The target is a HypC/HybG/HupF family hydrogenase formation chaperone from Alphaproteobacteria: MCIAVPAEVVSSDGMTALVDVYGDRFRVDLTMMSEQVAPGDFLAVQARRFAVTKIAREEAEAARAFFEDIFPELAARVRGAGIEPAP

The starting design is a 91-residue minibinder: SKEAIVEEQHEKVLEVLRNSPDDVELISRRADEFLEAAKKNGVTAKELKELAKIFMQRLKDEGESFEIPMRMLTILFELFKALKAAEAAAQ

A model of the two together, with the target as the first chain:
């Protein structure tokens, strides 16, 4: 099965993007992507290194709902997480 | 028991996430094995989700870094979707 973490784009320079997963931020490689990304987009990320494709907002929201049902502390991280653009 | 099988599979996936976090193929194989064990033992999507809550609380109590629980949740979400699809197909 394909295991891909949904990550929200904070910023992008066209070749990499800074993404956020519940306040955990890391850079991913966009060279496998066939389309541009923008802040607020959701990406499927493998191995914390490669963005594979955009995820529909509905799918990302379903994943977040599942995560927060199982691990309620995540809801507090989403509401209290300060997301600042990175260069 | 269903609980024992699911707990064993959680631990196998956790071991891979800890020891080989960048090995996408190995992680995928362990997740597939988990799904097949769950199906073979009649574990429903609802039961998987309930047992996952217990396992995730244990990971939190052990002080795991945020990344390990997040990757486990992602795997569990894919398993949950697969079990729901299998249940729908069996109607």
């Amino acid at each position: 099965m394909c295991i891909a973490v949904p990550a929200e784009v904070v910023s992008s320079d066209g070749m990499t993007a800074l993404v956020d997963v519940y306040g955990d931020r890391f850079r991913v490689d966009l060279t496998m992507m066939s389309e541009q990304v923008a802040p607020g987009d959701f990406l499927a990320v493998q191995a914390r290194r490669f963005a594979v494709t955009k995820i529909a907002r509905e799918e990302a929201e379903a994943a977040r709902a599942f995560f927060e049902d199982i691990f309620p502390e995540l809801a507090a991280r989403v509401r209290g997480a300060g997301i600042e653009p990175a260069p | 028991s269903k609980e024992a099988i699911v707990e064993e599979q959680h631990e196998k996936v956790l071991e891979v996430l800890r020891n080989s976090p960048d090995d996408v193929e190995l992680i995928s194989r362990r997740a597939d094995e988990f799904l097949e064990a769950a199906k073979k033992n009649g574990v429903t999507a609802k039961e998987l989700k309930e047992l996952a809550k217990i396992f995730m609380q244990r990971l939190k109590d052990e002080g795991e870094s945020f990344e390990i629980p997040m990757r486990m949740l992602t795997i569990l979400f894919e398993l949950f979707k697969a079990l729901k699809a299998a249940e729908a197909a069996a109607q």

The site has a hydrophobic helical face (target A62, A63, F66, F67 and I70), bordered by acidic E59, D69 and E73. Beside it lie the target's N-terminal residues M1 to P6 and its patches around Y22 and R48. Binder helix 4 crosses the hydrophobic face, helix 3 follows the acidic edge, and helix 2 meets the N-terminus.

All structures and outcomes here are computed, and none is measured in a laboratory. Each trial places mutations in the template, the best binder so far.

Problem: What do L35->A, L73->F and K81->R do to the starting design?

Solution: They are predicted to be damaging and are dropped. Binder A35 no longer reaches target M1, while F73 trades target I70 and F71 for V5, A63 and F66. Binder R81 preserves the salt bridge to target E59, so altered hydrophobic packing is the likelier cause.

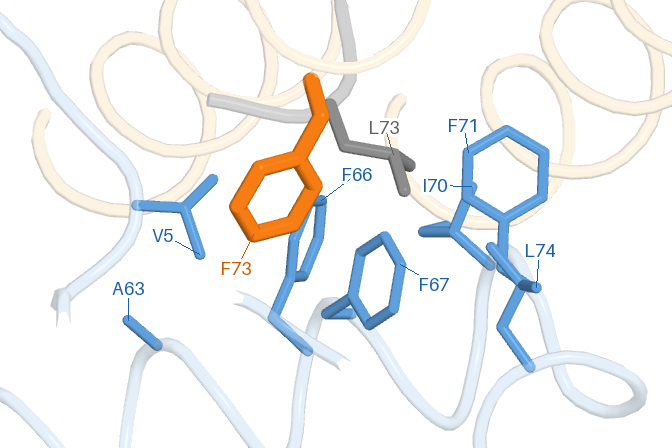
L73->F near target V5, F66 and F67, with the old side chain gray, the new one orange and target residues blue. Throughout, dashed lines are the polar contacts of just the one model drawn; some don't hold up in repeat predictions, and the text doesn't count them.

Problem: How does the template fare with K60->A and F77->T?

Solution: The variant is inferior by the score and is set aside. In the template, K60 pairs with target E73, and F77 lies against target A62, A63, F66 and F67. The variant cannot be placed reliably, so blaming the missing charge and ring is only an inference.

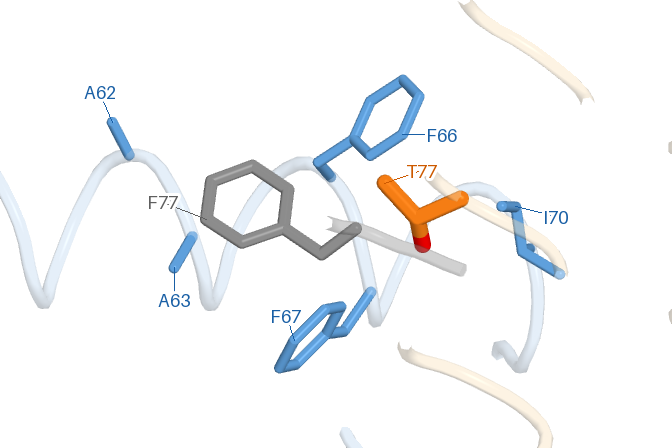
F77->T beside target A62, A63, F66 and F67.

Problem: What follows from K49->D, T74->I and E78->Q?

Solution: The set is predicted to be very harmful, and the template stays. Binder K49 originally pairs with target D69, which an aspartate might repel. Binder T74 and E78 touch target V5 and M1 respectively, but the new pose is too uncertain to show what their replacements do.

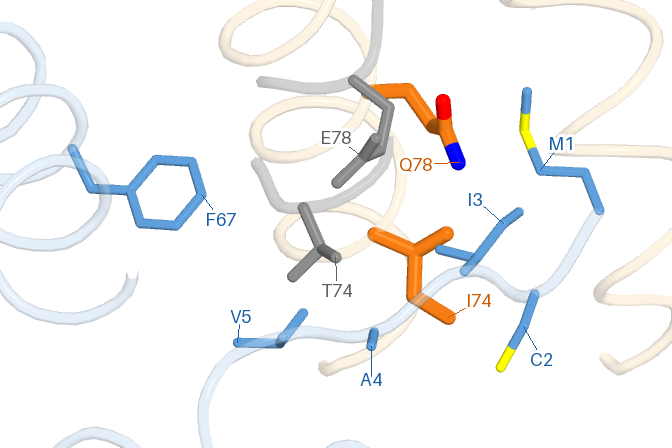
T74->I and E78->Q with target M1 to V5.

Problem: What is the effect of V24->F, K53->R and R71->Q?

Solution: This design greatly outperforms the start in silico and becomes the template. On helix 2, F24 rests against target Q46, which valine only grazes. Binder R53 keeps lysine's contacts with target D69 and I70. Binder position 71 loses its charge and moves from brushing target A47 to brushing V5. These modest changes do not clearly explain so large a gain.

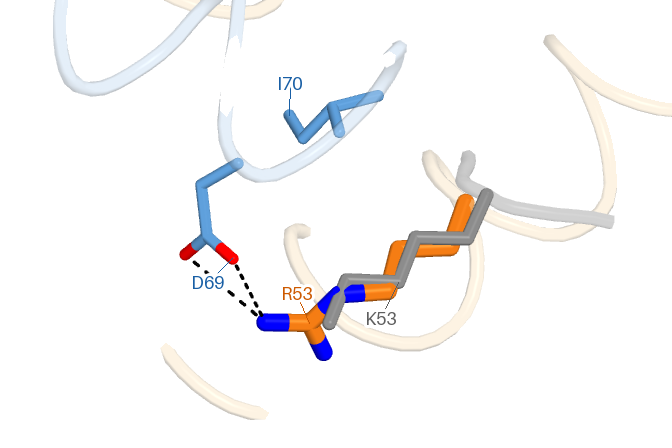
K53->R next to target D69 and I70.

Problem: How do V16->L and E78->N compare with the template?

Solution: They are predicted to be helpful and are carried forward. Binder position 16 has no lasting target contact in either form. On helix 4, E78 only skims target M1 and C2, whereas N78 packs against M1 and hydrogen-bonds to the C2 backbone. A short neutral amide plausibly suits exposed backbone, especially with acidic target E59 nearby.

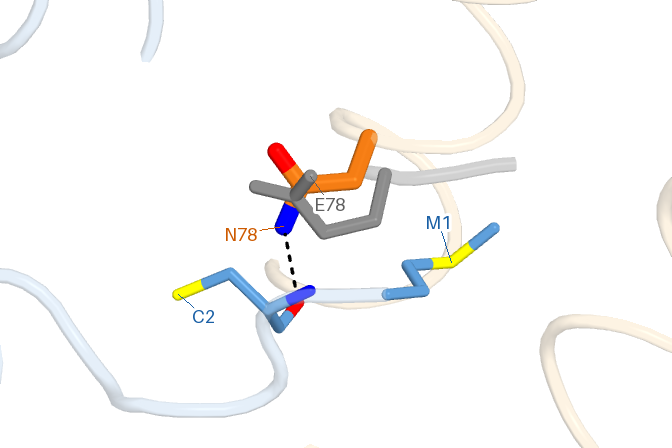
E78->N with target M1 and C2.

Problem: What happens with I27->V, K60->H and L79->V?

Solution: The variant is far inferior by the score and is discarded. Binder H60 stays against target F71 and E73 but lacks lysine's salt bridge. Binder V27 and V79 still touch target I3 and M1 respectively, though shorter side chains may fit less snugly. The trial cannot separate these effects.

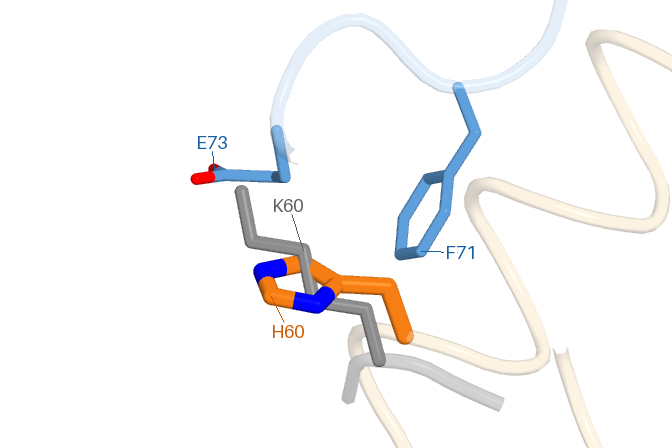
K60->H beside target F71 and E73.

Problem: Where do S28->N, F66->Y and I75->T leave the design?

Solution: It underperforms badly in silico, so none is kept. Binder N28 loses serine's hydrogen bond to the target M1 backbone, and T75 scarcely reaches target I3. Binder Y66 gains a backbone hydrogen bond at target V21 but leaves target Y22 and D24. A looser hold on the N-terminus may contribute.

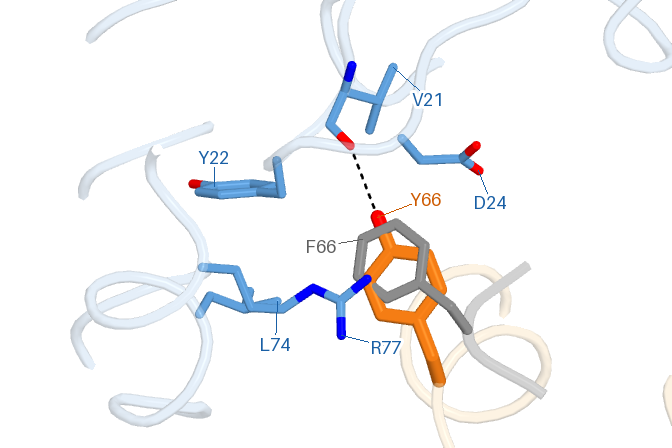
Binder F66->Y among target V21, Y22, L74 and R77.

Problem: What comes of S28->V, E67->Y and F80->E?

Solution: They are predicted to be harmful and are not retained. Binder V28 lacks the hydroxyl that bonds to target M1. Binder Y67 gives up a salt bridge with target R48 while bonding to the target V45 backbone. Binder E80 still meets target F66, but a carboxylate is probably a poorer partner for that ring.

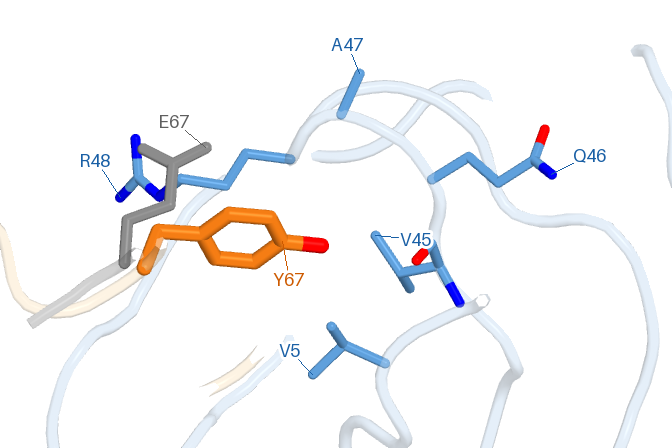
E67->Y near target V5, V45 and R48.

Problem: How does the template respond to S28->F, D32->F and T74->L?

Solution: The combination is predicted to be severely damaging and is dropped. Binder S28 and D32 both hydrogen-bond to the target M1 backbone, which phenylalanine side chains cannot do. Leucine also adds bulk where binder T74 meets target P6. With no dependable pose, both explanations remain tentative.

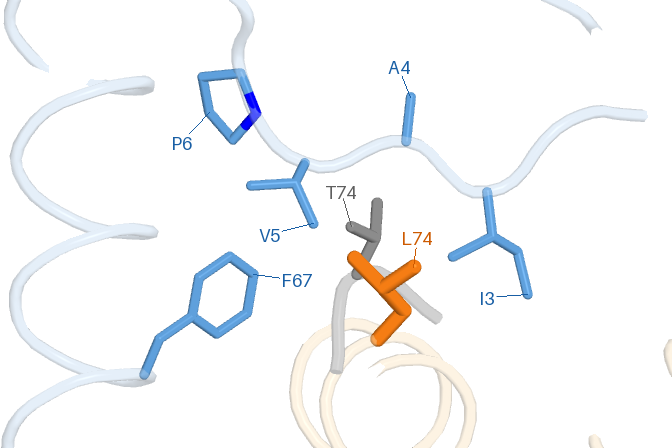
T74->L alongside target I3 to P6 and F67.

Problem: What do R18->H, K60->H and P69->K bring?

Solution: The result is superior by the score and becomes the template. On helix 4, K69 lies against target F71, which proline hardly reaches, and binder Q71 gains a hydrogen bond to the target I3 backbone. Binder H60 again gives up the salt bridge to target E73, and position 18 makes no steady contact. Lysine's long hydrocarbon stem may help cover the target ring, though its effect is not isolated.

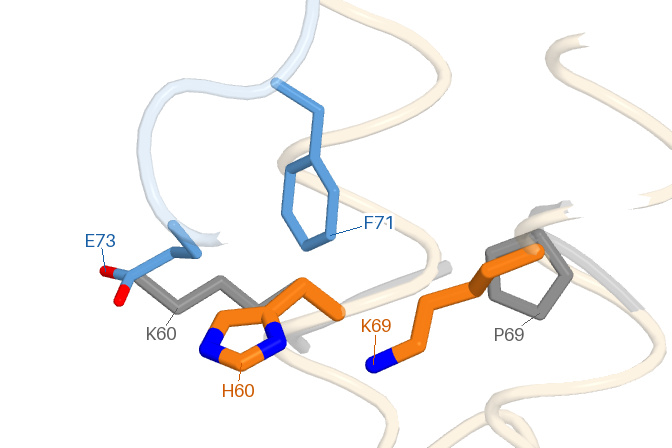
K60->H and P69->K with target F71 and E73.

Problem: What is the outcome of D32->E, I75->K and N78->H?

Solution: They are predicted to be very harmful, leaving the template unchanged. Binder E32 loses target M1, and H78 shifts to target I3, abandoning the C2 backbone bond. Binder K75 brings a charge beside hydrophobic target I3. The backbone bonds seem to depend on side-chain length and shape as well as polarity.

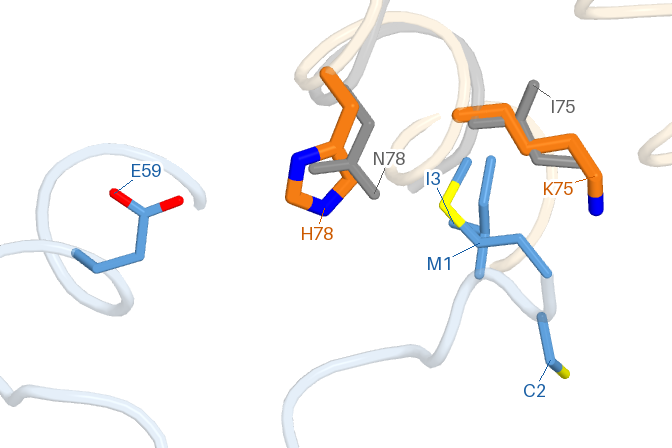
N78->H and I75->K near target M1, C2 and I3.

Problem: How do M70->L, Q71->M and T74->N, all on helix 4, fare?

Solution: The variant is much inferior by the score and is not adopted. Binder L70 keeps target Y22 and L74 but loses V21 and F67, perhaps because a branched chain fits less readily than methionine. Binder M71 forfeits the backbone bond to target I3, although N74 makes one to target A4.

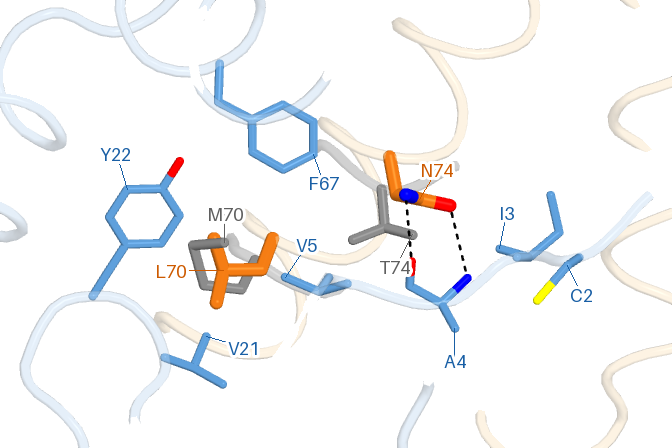
M70->L and T74->N among target A4, V5, V21, Y22 and F67.

Problem: What results from A31->V, M70->I and F77->Y?

Solution: The design underperforms heavily in silico and is discarded. In the template, A31 touches target M1, while M70 and F77 both meet target F67. Added branching or a buried hydroxyl could disturb this packing, but there is no trustworthy pose to check.

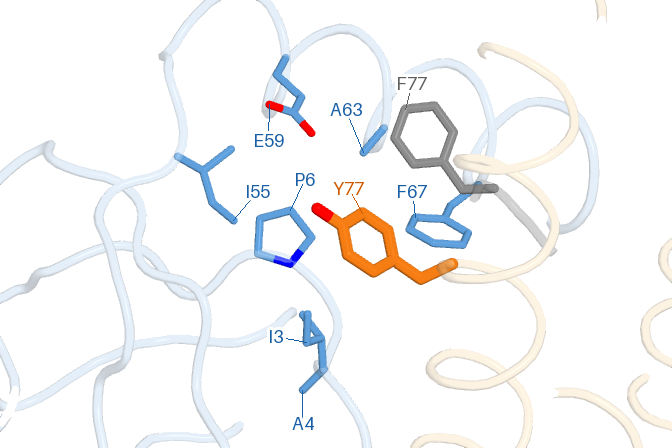
F77->Y with target E59, A63 and F67.

Problem: What about M56->I, F66->L and F80->R?

Solution: They are predicted to be tolerated, but without a gain the template stays. Binder I56 keeps target F71 and adds I70, and R80 still lies against target F66. Binder L66 only brushes target V21, D24, L74 and R77, suggesting that the ring it replaces is dispensable or its loss is offset.

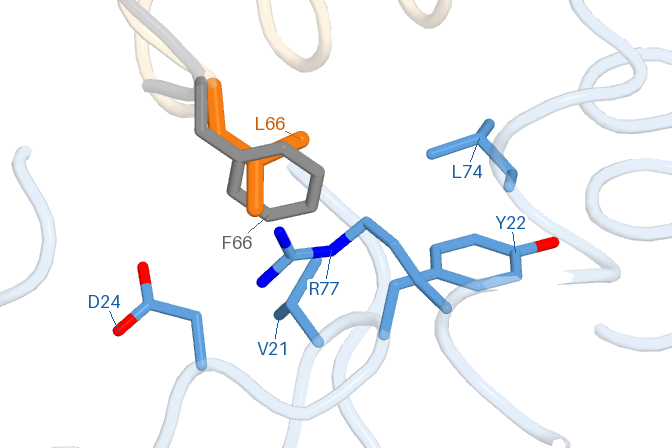
Binder F66->L near target V21, D24, L74 and R77.

Problem: How do F24->R, L35->A and K81->Y affect the design?

Solution: They are predicted to be highly damaging and are dropped. Binder R24 keeps target Q46 but loses A47, binder A35 loses target M1, and binder Y81 cannot form the salt bridge to target E59. Binder S28 and A31 also lose interactions with M1, which suggests that helix 2 loosens.

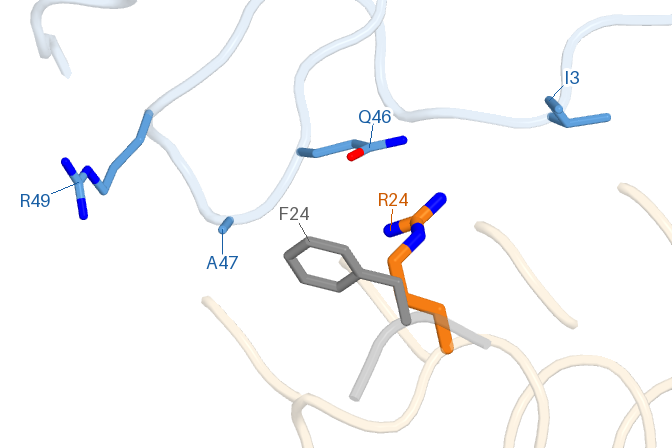
F24->R beside target Q46, A47 and R49.

Problem: What happens when F24->V, R53->K and H60->K restore three starting residues?

Solution: The reversal is predicted to be harmless, and the template is retained. Binder V24 touches target I3 and Q46, K53 keeps the salt bridge to target D69, and K60 regains one to target E73. This hints that the earlier gains owe more to binder Q71 and K69, though neither is tested alone.

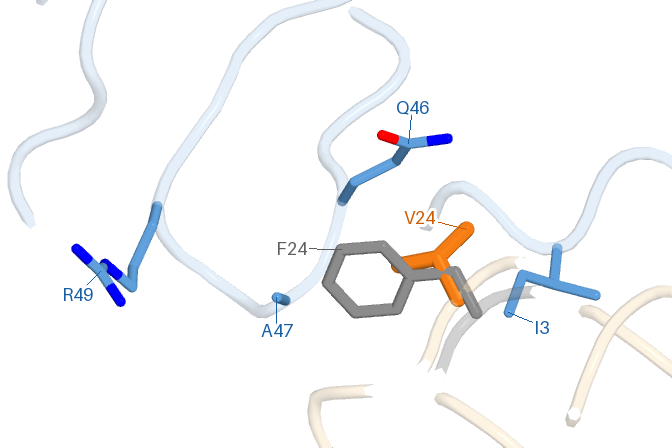
F24->V near target I3, Q46 and A47.

Problem: What do F24->W, S28->Q and L76->F change?

Solution: The variant is about level by the score and does not replace the template. Binder W24 adds target I3 and A4, F76 adds target I70, and Q28 preserves the backbone bond to target M1. However, binder A31, D32 and L35 stop packing against M1, so gains and losses may cancel.

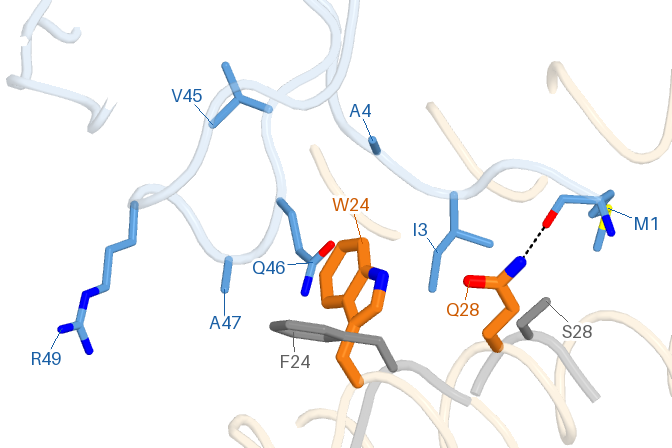
F24->W and S28->Q with target M1, I3, Q46 and A47.

Problem: How does a design with A52->W, L73->F and L79->F compare?

Solution: It is far inferior by the score and is set aside. Binder W52 loses alanine's faint contact with target I70, F73 loses target F71, and F79 remains on target M1. Binder H60, F66 and M70 also shed contacts, so the extra bulk may displace the helices.

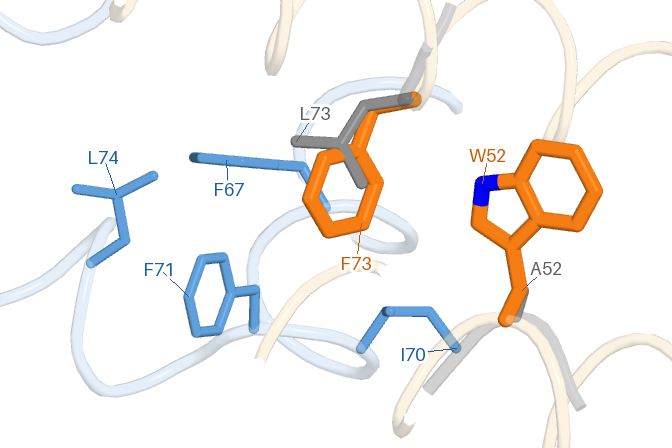
L73->F and A52->W near target F67, I70 and F71.

Problem: What follows from F24->Y, A31->L and L35->K on helix 2?

Solution: They are predicted to be strongly harmful and are not kept. Binder position 24 loses target Q46 and A47, and positions 31 and 35 lose target M1. The hydrogen bonds from binder S28 and D32 vanish too, suggesting that the whole helix disengages.

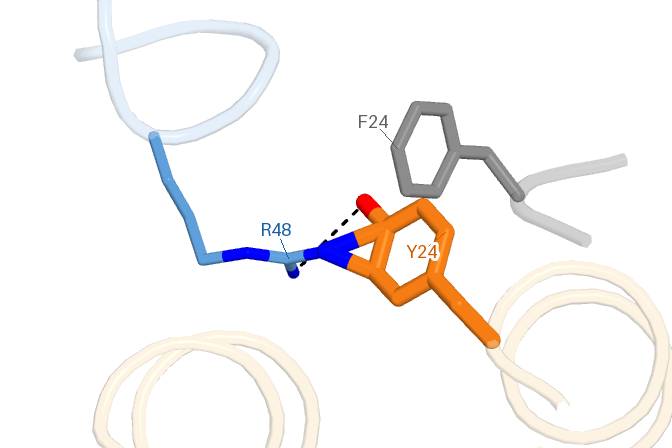
F24->Y near target R48, with the old binder laid onto the new pose.

The best design, far superior to the start by the score, carries V16->L, R18->H, V24->F, K53->R, K60->H, P69->K, R71->Q and E78->N: SKEAIVEEQHEKVLELLHNSPDDFELISRRADEFLEAAKKNGVTAKELKELARIFMQRLHDEGESFEIKMQMLTILFNLFKALKAAEAAAQ

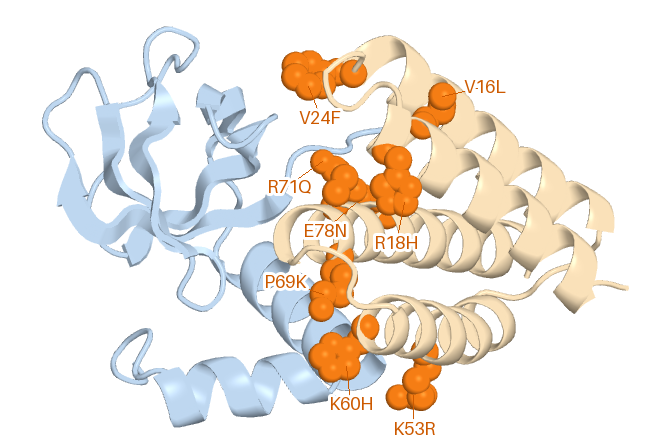
The final complex, with the target pale blue, the binder pale orange and side chains that differ from the start as orange spheres.

The predictions favor a fitted hydrophobic face on helix 4, with binder M70, L73, L76 and F77 covering target F66, F67 and their neighbors. At the target's N-terminus they favor polar side chains that bond to backbone (binder S28, D32, Q71 and N78), supported by small A31 and T74 and aliphatic I27, L35, I75 and L79. Along the edge, the favored design has positive residues at binder positions 49, 53 and 81 facing target D69 and E59, and binder K69 against target F71.

Binder positions 24, 53, 56, 60, 66, 76 and 80 accept some substitutions. Because mutations come in groups, individual lessons remain inferences. The predictions generally disfavor sets that break the backbone hydrogen bonds, shrink or charge the side chains around target M1 and I3, enlarge binder positions 31, 52, 73 or 74, or replace binder M70 or F77.